Q: How does a binder grip a surface made largely of charged and polar side chains, which water already serves well, with only scattered hydrophobic spots?

A: In general, it must cover those spots and replace the hydrogen bonds to water that it displaces. Here the target is a bacterial type 11 methyltransferase and the binder is a nanobody. All structures and effects come from a predictive model, so real binding may differ.

Q: These are the sequences, each numbered consecutively rather than by an antibody scheme.

Target: MNPWEEINLSDYENHMKLESVYQLQTLNKMMWGQLNDYDVSSVLILGVAGGNGLNHVDRDRINVIYGVDINEDYLKICKERYPVLEDLFVPIRADITNEFCELPKADIVIADLFVEYVGCEIFASTIRKIKPKYVSVIIQVNEDDGFVSDSPYMTELKKLEKVHFCIDEKEISLSMKKIDYNLSYRTEENLPNGKKLIRLDYCFNLKD

Starting nanobody: EVQLVESGGGLVQAGGSLRLSCVASGINIEGGTLAWYRQPPGNERDWVATIEGSKTYYADSVKGRFTVSRDNAKNTLYLQMNSLEPEDTATYYCWDYVNIIWGQGTLVTVSS

The two are predicted to dock like this:
């Protein structure tokens, strides 16, 4: 049983949007670039949840958005929130830790606060199957372990600790390089709780 | 600290008009993505209109009758509702995609 199937979307989002956490708003800002920096027409989002950031989709350029999540209720809510994207948004319930999981090909894969829950090995295996031109991830880095974000939602969110990996950007970049994806762009945003979000983009480079 | 407060609802006869307001505080709505939704009595929340930058989008059921707009100086989102029908009766909510927040809602009742 995956804890993500037990977490109510509202509890998760209410925690992320707290003024003291500010994850939701910062991710939304950063996702503009993930969705618009590259000349791509198909997008696959791993861990799409409630669809934060989909307000940035350019309907004149993007033909399809695959929203992947293990939680079917999240996908239902996401679809209801973005009726403007009705003709473009394809929800996919999937557990990518399943070795037989099959996902469609896409020009770019976006995974925000997702790799921490599947690990670099499973993530890289998934990217190899999809074979995108670009990969863009956002991870949260805790450079100082002296501050823990408290919230009224912590009781429910503690279930996620069971599946959370400690991941740094070097570890991700090494795993991506092994599958011929090289780091091509990096940016970061500070959060008010002393943590930061790091965006890492990778581009597929064929061995000639 | 982010709040969306709707107002302008009320009782109106079929064929009439109302303008709803959604005043934002704690954020700047200029260039943002905001929407109007409505919840008819005993039903699920339905999408009405979205404004993203200068682009506007409408549900088929309200096209040509409703207009979404914003006044950046007043930090306010509007919904102009014309040619109202009884099926437009609902609580109308303002939604901000960036902050994932709803307003409290304003009730519109359209009588025949």
């Amino acid at each position: 049983m995956n804890p993500w199937e037990e977490i109510n979307l509202s509890d998760y989002e209410n925690h992320m949007k707290l003024e003291s956490v500010y994850q939701l708003q910062t991710l939304n800002k950063m996702m503009w670039g993930q969705l618009n920096d590259y000349d791509v027409s198909s997008v696959l989002i791993l861990g799409v949840a409630g669809g934060n950031g989909l307000n940035h989709v350019d309907r004149d350029r993007i033909n399809v958005i695959y929203g992947v999540d293990i939680n079917e209720d999240y996908l239902k809510i996401c679809k209801e929130r973005y009726p403007v994207l009705e003709d473009l948004f394809v929800p996919i319930r999937a557990d990518i830790t399943n070795e037989f999981c099959e996902l469609p090909k896409a020009d770019i894969v976006i995974a925000d606060l997702f790799v921490e829950y599947v690990g670099c090995e499973i993530f890289a295996s998934t990217i190899r199957k999809i074979k995108p031109k670009y990969v863009s991830v956002i991870i949260q880095v805790n450079e100082d372990d002296g501050f823990v974000s408290d919230s009224p939602y912590m009781t429910e969110l503690k279930k996620l600790e069971k599946v959370h990996f400690c991941i740094d950007e070097k570890e991700i970049s090494l795993s991506m390089k092994k599958i011929d994806y090289n780091l091509s762009y990096r940016t970061e945003e500070n959060l008010p709780n002393g943590k930061k979000l790091i965006r890492l983009d990778y581009c597929f480079n064929l061995k000639d | 600290e982010v709040q969306l407060v709707e107002s302008g609802g009320g009782l109106v006869q079929a064929g009439g008009s109302l303008r709803l307001s959604c005043v934002a505080s704690g954020i700047n709505i200029e260039g943002g993505t905001l929407a109007w939704y409505r919840q008819p009595p005993g039903n699920e929340r339905d999408w009405v209109a979205t404004i993203e930058g200068s682009k506007t989008y409408y549900a088929d059921s309200v096209k040509g009758r409703f207009t979404v707009s914003r006044d950046n100086a007043k930090n306010t989102l509007y919904l102009q509702m014309n040619s109202l029908e009884p099926e437009d009766t609902a609580t109308y909510y303002c939604w901000d995609y960036v902050n994932i927040i709803w307003g409290q809602g304003t009730l519109v009742t359209v009588s025949s």

Each design modifies the reference, meaning the best so far. What happens with the binder's Thr33 to Asn in CDR1, plus Glu52 to Gln and Tyr57 to Ser in CDR2?

A: Thr33 rests against target Asn55, Glu52 grazes target Asn55, His56 and Val57, and Tyr57 lies on target Val84. The design is predicted to bind far worse. No reliable pose emerges, and the blame cannot be divided among the changes.

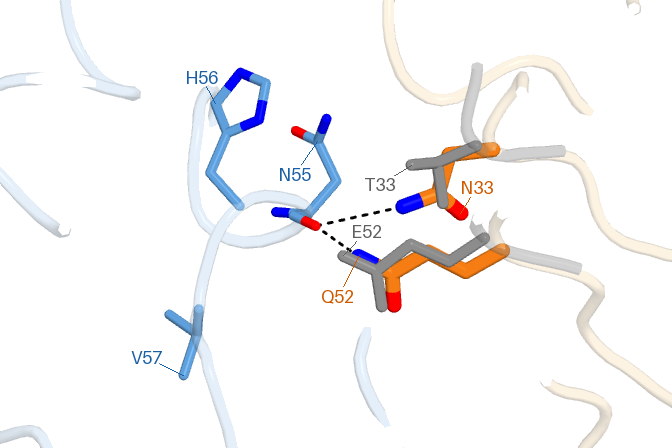
Glu52 to Gln and Thr33 to Asn near target Asn55, His56 and Val57, with old side chains gray, new ones orange and target residues blue. Throughout, dashed lines are the polar contacts of just the one model drawn; the text goes by what most predictions agree on, which may be fewer bonds.

Q: What about Asn99 to Tyr, in the binder's CDR3?

A: Asn99 only brushes target Lys17, Leu24 and Gln25. The prediction is essentially unchanged, so the reference stays. Tyr99 hydrogen-bonds to target Tyr22 and, through its backbone, to Lys17, while it and binder Val98 pack against Gln25. Extra contacts evidently need not bring a gain.

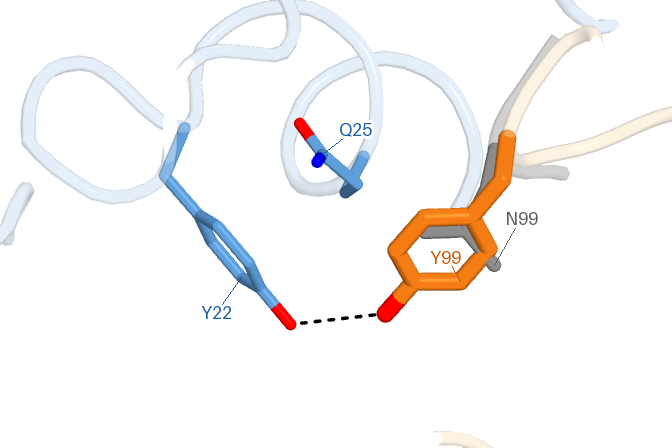
Asn99 to Tyr, with target Tyr22 and Gln25.

Q: And Thr33 to Glu, Asn99 to Val and Ile100 to Tyr together?

A: Besides the contacts of Thr33 and Asn99, this involves CDR3's Ile100, which touches target Leu24 and makes a backbone hydrogen bond to Lys17. The calculation strongly disfavors the combination. Its placement is uncertain; added charge or bulk could be responsible.

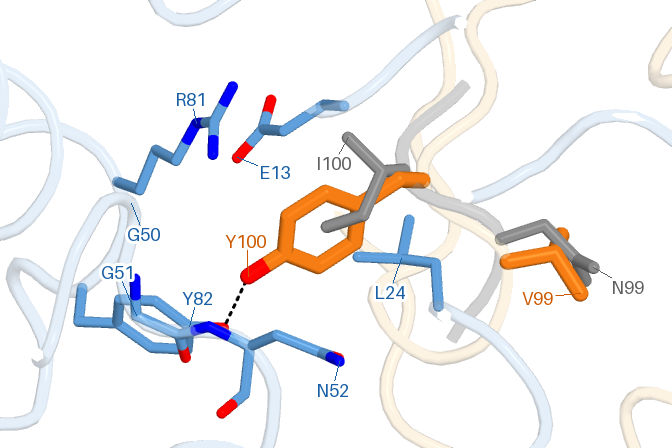
Ile100 to Tyr and Asn99 to Val, with target residues including Glu13, Leu24 and Arg81.

Q: How does Tyr57 to Ile fare?

A: The binder's ring sits on Val84, in a target loop. Replacing it is predicted to diminish binding sharply. Ile57 still touches Val84, so the contacts leave the loss unexplained, though a flat ring may cover that spot better than a branched chain.

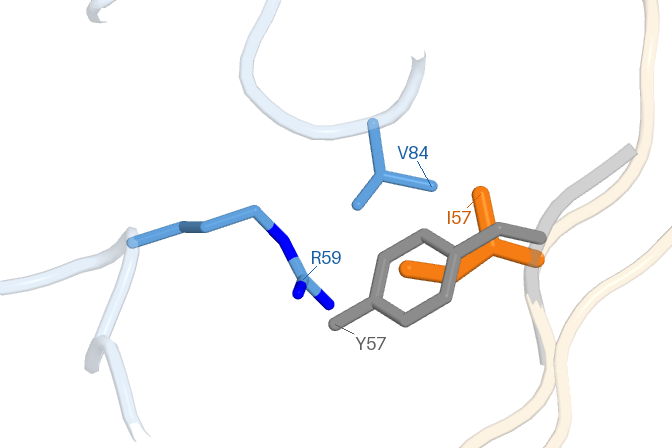
Tyr57 to Ile, with target Arg59 and Val84.

Q: What of Thr33 to Ile, Tyr97 to His and Ile101 to Glu?

A: Thr33 meets target Asn55, and Ile101 skims target Lys17. CDR3's Tyr97 nestles against target Asn55, Arg81 and Tyr82 and hydrogen-bonds to the Arg81 backbone. This design comes out far behind in the prediction, without a dependable pose. Disturbing so connected a tyrosine is a plausible cause, but is not isolated.

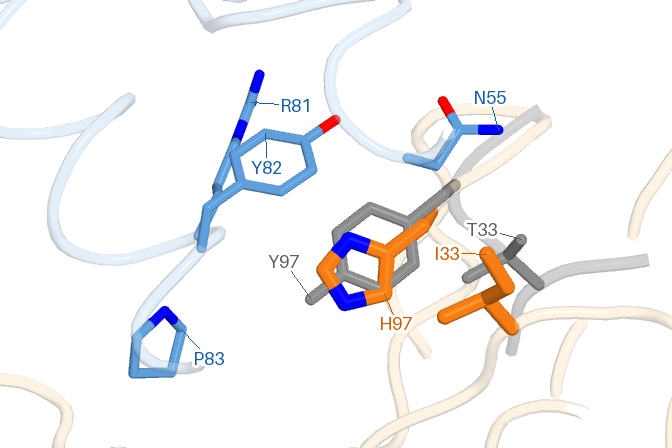
Tyr97 to His and Thr33 to Ile, with target Asn55, Arg81, Tyr82 and Pro83.

Q: And Tyr97 to Trp alone?

A: It exchanges that hydrogen-bonded ring for a larger one, and is predicted to bind worse. The nanobody adopts a different pose, with Trp97 against target Glu13, Lys17, Leu24 and Arg81. The indole probably fits poorly in the tyrosine's place.

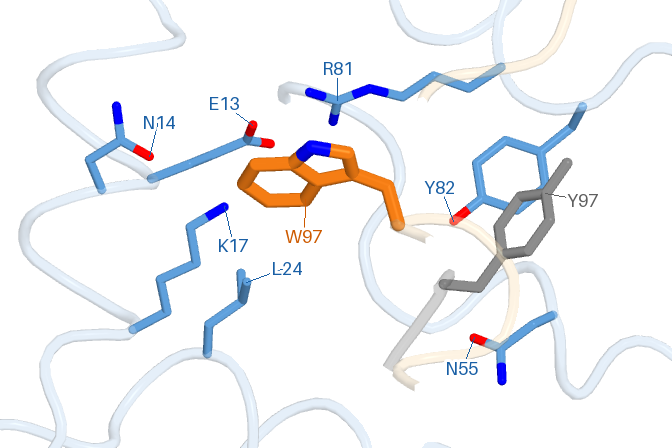
Tyr97 to Trp, with target residues including Glu13, Lys17, Leu24 and Arg81.

Q: What do Lys55 to Asn, Val98 to Gln and Ile100 to His do?

A: The binder's Lys55, in CDR2, has a glancing contact with target Asp60. Val98 leans on target Asn28, and Ile100 on Leu24. Predicted binding is greatly diminished, and no trustworthy complex forms. Losing a positive charge or two hydrophobic side chains might each contribute.

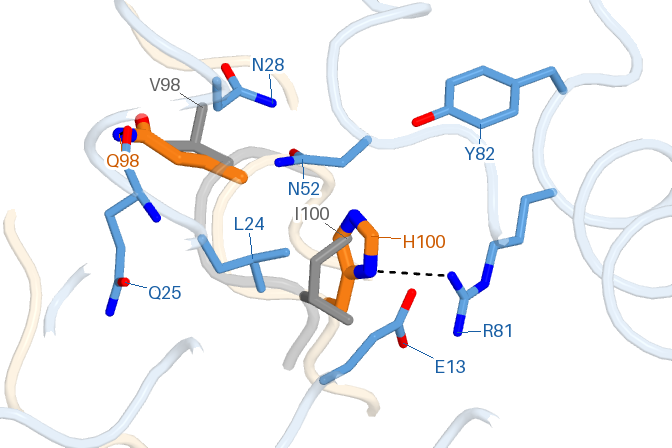
Ile100 to His and Val98 to Gln, with target residues including Leu24, Gln25 and Asn28.

Q: What about Thr50 to Arg, in CDR2?

A: Thr50 is another binder residue against target Val84. The change is heavily disfavored by the calculation, which finds no convincing pose. A long, charged side chain probably cannot be accommodated where a small one meets a hydrophobic surface.

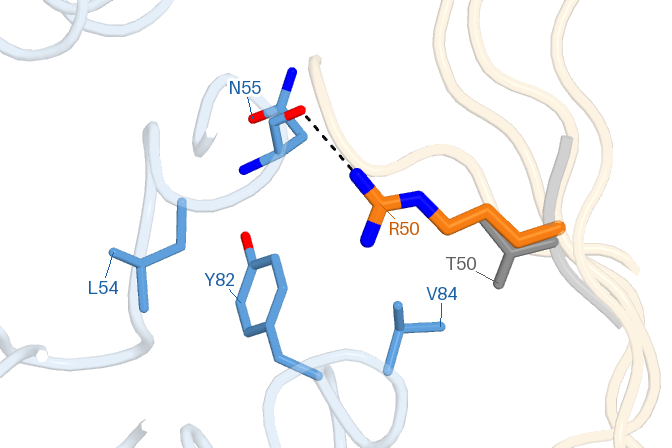
Thr50 to Arg, with target Leu54, Asn55, Tyr82 and Val84.

Q: Suppose Glu52 to Tyr, Tyr97 to Phe and Asn99 to Leu are combined?

A: Glu52 and Asn99 touch the target lightly, while Tyr97 holds the Arg81 backbone. The trio is predicted to bind much worse. Each change removes a polar group or charge, but without a credible pose their roles stay unresolved.

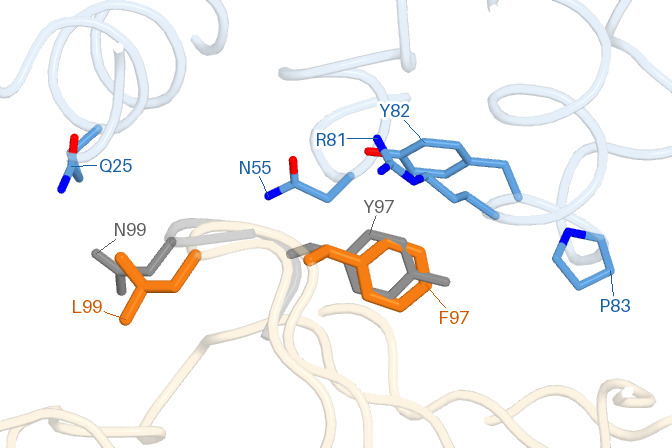
Tyr97 to Phe and Asn99 to Leu, with target residues including Gln25, Asn55 and Arg81.

Q: How about Tyr97 to Arg?

A: This replaces the ring among target Asn55, Arg81 and Tyr82. It falls far behind in the prediction, with no settled binding position. A flexible cation may substitute badly for the ring, especially beside the target's own arginine.

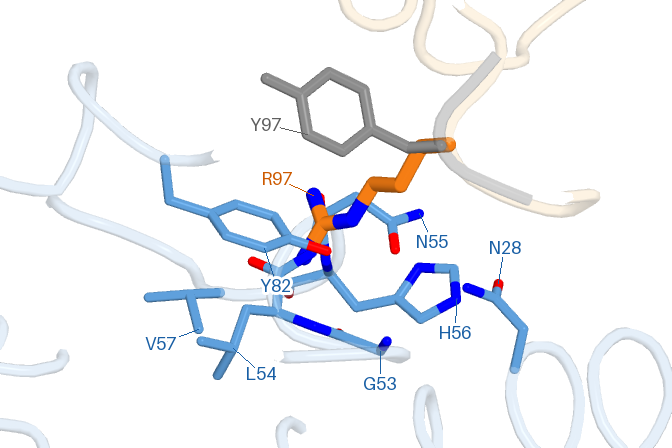
Tyr97 to Arg, laid onto the earlier design's pose, with target residues including Asn55 and Tyr82.

Q: And Tyr97 to Phe by itself?

A: Only the hydroxyl goes from the residue bonded to target Arg81. The calculation disfavors this strongly. Phe97 still packs against target Asn55 and Tyr82 but loses both the bond and the packing with Arg81, suggesting that the hydroxyl anchors the ring.

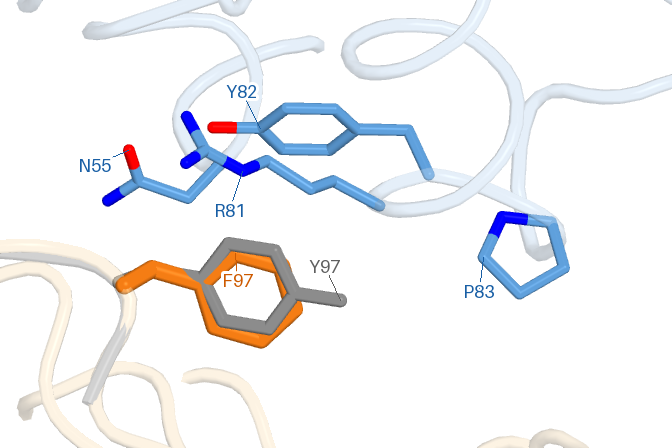
Tyr97 to Phe, with target Asn55, Arg81, Tyr82 and Pro83.

Q: What about Glu52 to Gln by itself?

A: Glu52 makes only faint contact with target Asn55, His56 and Val57. The change is predicted to boost binding, and this design becomes the reference. Gln52 hydrogen-bonds to the backbones of target Asn55 and Val57. Binder Thr33 also gains a bond to the Asn55 backbone, while Val98 packs against target Gln25 and Asn99 bonds to it.

An amide can donate hydrogen bonds to backbone carbonyls, which a carboxylate cannot, and shedding negative charge near target Asp58 and Asp60 may help. The first design's setback therefore probably involved its other changes.

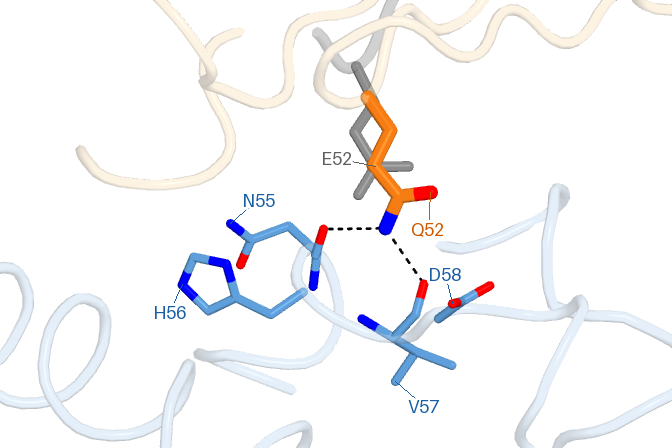
Glu52 to Gln, with target Asn55, His56, Val57 and Asp58.

Q: With Gln52 in place, what does Tyr97 to Gln do?

A: Tyr97 still packs among target Asn55, Arg81 and Tyr82 and bonds to the Arg81 backbone. The design comes out behind in the prediction. Gln97 keeps that bond and touches Tyr82, but Val98 now meets target Asn55, Thr33 loses hold of it, and Gln52 loses its bond to target Val57. The ring apparently helps seat the neighboring loops.

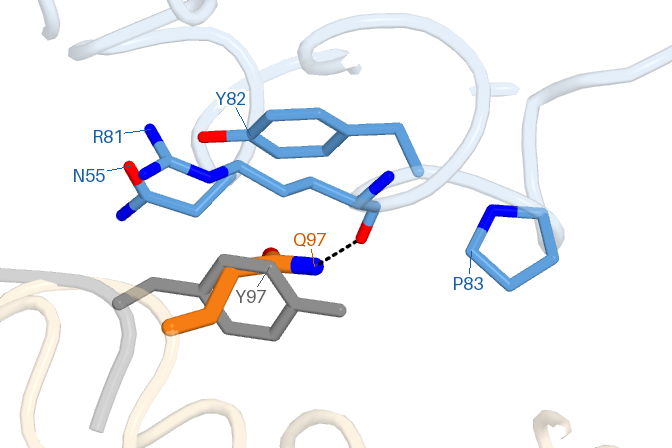
Tyr97 to Gln, with target Asn55, Arg81, Tyr82 and Pro83.

Q: And the binder's own Asn28 to Thr?

A: This CDR1 residue has no lasting contact with the target. Predicted binding stays about level, and the change is not kept. Thr28 makes no stable contact either, which probably explains the indifference.

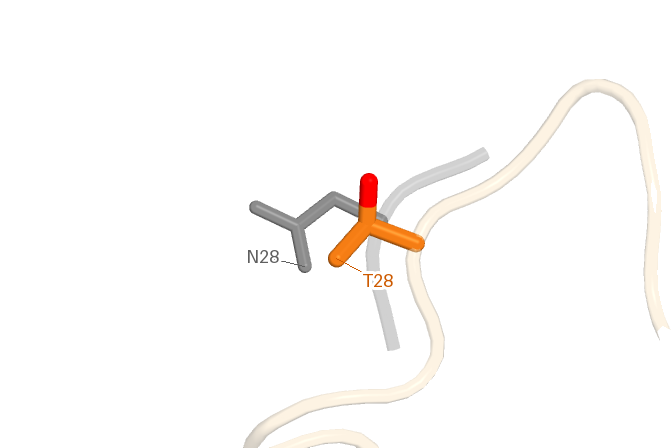
Binder Asn28 to Thr, with no target residue close enough to draw.

Q: What follows from Gly31 to Tyr, Gly32 to Asp and Val98 to Ile?

A: Neither CDR1 glycine steadily touches the target, while Val98 rests on target Gln25 and Asn28. The design is predicted to bind far worse. Tyr31 and Asp32 find no steady partner, Ile98 retains only Asn28, and Asn99 loses the backbone bond to target Lys17 that it has in the reference. The loops may have shifted, though no single change can be blamed.

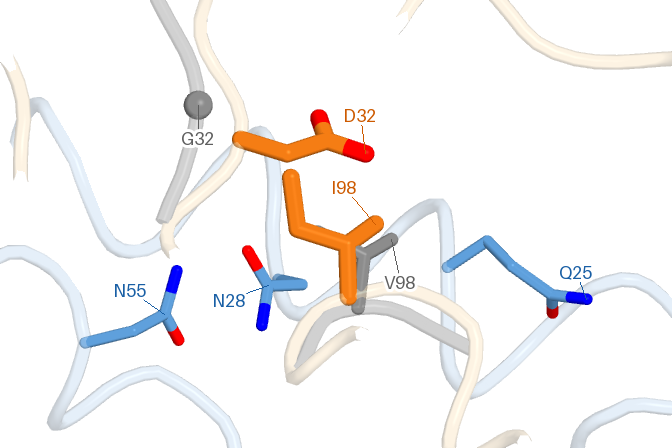
Val98 to Ile and Gly32 to Asp, with target Gln25, Asn28 and Asn55.

Q: What about Tyr97 to Gln, Val98 to Tyr and Asn99 to Asp?

A: These CDR3 neighbors span the target from Arg81 and Tyr82, through Asn28, to Gln25 and Lys17. The calculation disfavors the design by a wide margin and cannot place it reliably. Gln97 alone costs less, so the other changes probably add to the harm.

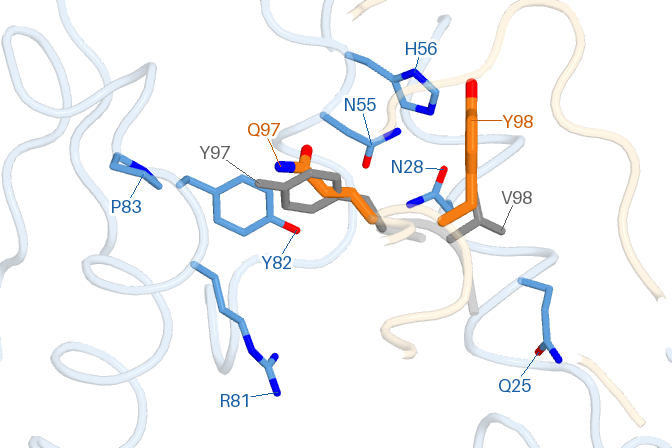
Tyr97 to Gln and Val98 to Tyr, with target residues including Gln25, Asn28, Arg81 and Tyr82.

Q: And Gly32 to Leu, Val98 to Thr and Asn99 to Leu?

A: Gly32 has no steady partner, Val98 lies against target Gln25 and Asn28, and Asn99 bonds to Gln25 and, by its backbone, to Lys17. This design comes out ahead in the prediction and becomes the reference. Leu99 keeps the Lys17 bond and packs against Gln25, Thr98 just grazes target Leu24 and Asn28, and Leu32 makes no persistent contact. The contacts do not clearly explain the gain, which belongs to the three jointly.

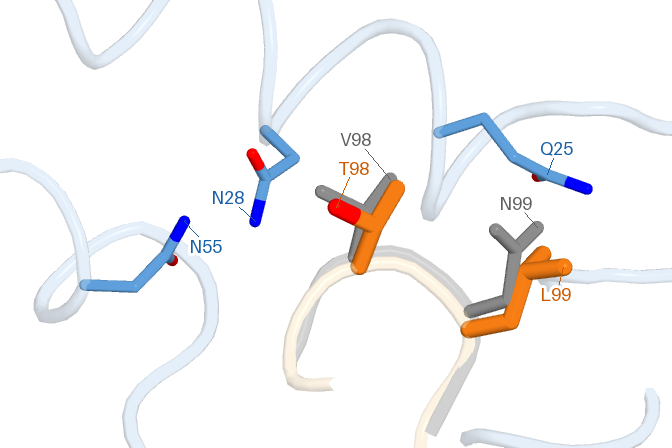
Asn99 to Leu and Val98 to Thr, with target Gln25, Asn28 and Asn55.

Q: What does Ile100 to Leu do?

A: In the reference, Ile100 touches target Arg81 and bonds through its backbone to Lys17. The change is predicted to bind better and is kept. Leu100 preserves both contacts and adds packing against target Glu13 and Leu24. Moving the branch farther from the backbone probably improves its fit among these helical residues.

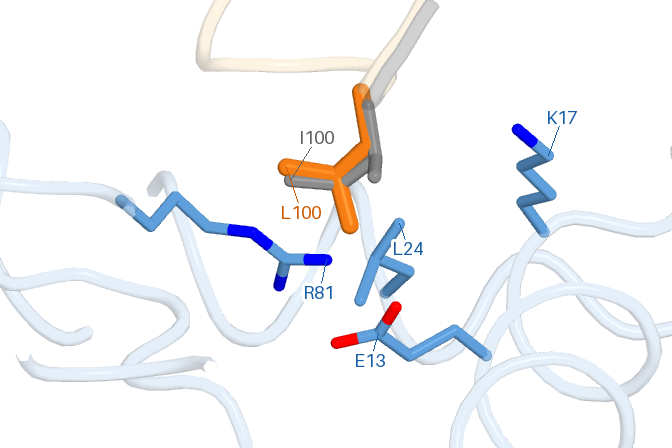
Ile100 to Leu, with target Glu13, Lys17, Leu24 and Arg81.

Q: Which design is best overall?

A: That one, carrying Gly32 to Leu, Glu52 to Gln, Val98 to Thr, Asn99 to Leu and Ile100 to Leu. It is predicted to bind far better than the start, with a confidently modelled interface.

Final nanobody: EVQLVESGGGLVQAGGSLRLSCVASGINIEGLTLAWYRQPPGNERDWVATIQGSKTYYADSVKGRFTVSRDNAKNTLYLQMNSLEPEDTATYYCWDYTLLIWGQGTLVTVSS

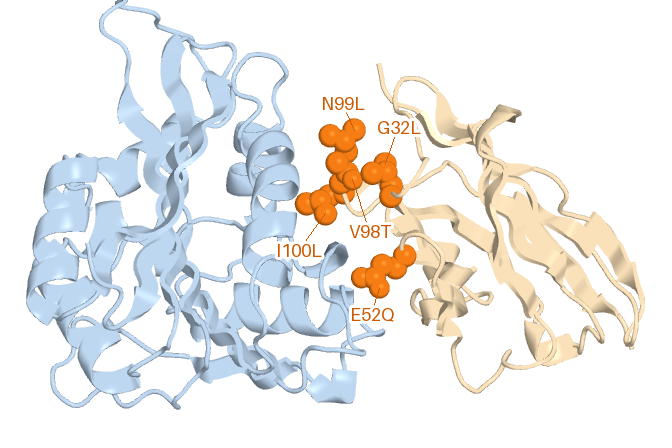
The final complex, with the target pale blue, the binder pale orange and side chains that differ from the start as orange spheres.

Q: So what does this target want from a binder?

A: The predictions favor tyrosine at binder position 97, supplying both a ring against target Asn55 and Tyr82 and a hydroxyl for the Arg81 backbone. They favor a neutral amide at 52, bonding to the target backbone at Asn55 and Val57, with Thr33 also bonding to Asn55. Binder Trp47, a small Thr50 and an aromatic Tyr57 cover target Val84, while binder Lys55 forms salt bridges with Asp58 and Asp60. Leucine suits position 100, and the backbones of binder residues 99 and 100 hold target Lys17.

The predictions argue against replacing Tyr97, putting arginine at 50 or isoleucine at 57, and leaving a carboxylate at 52.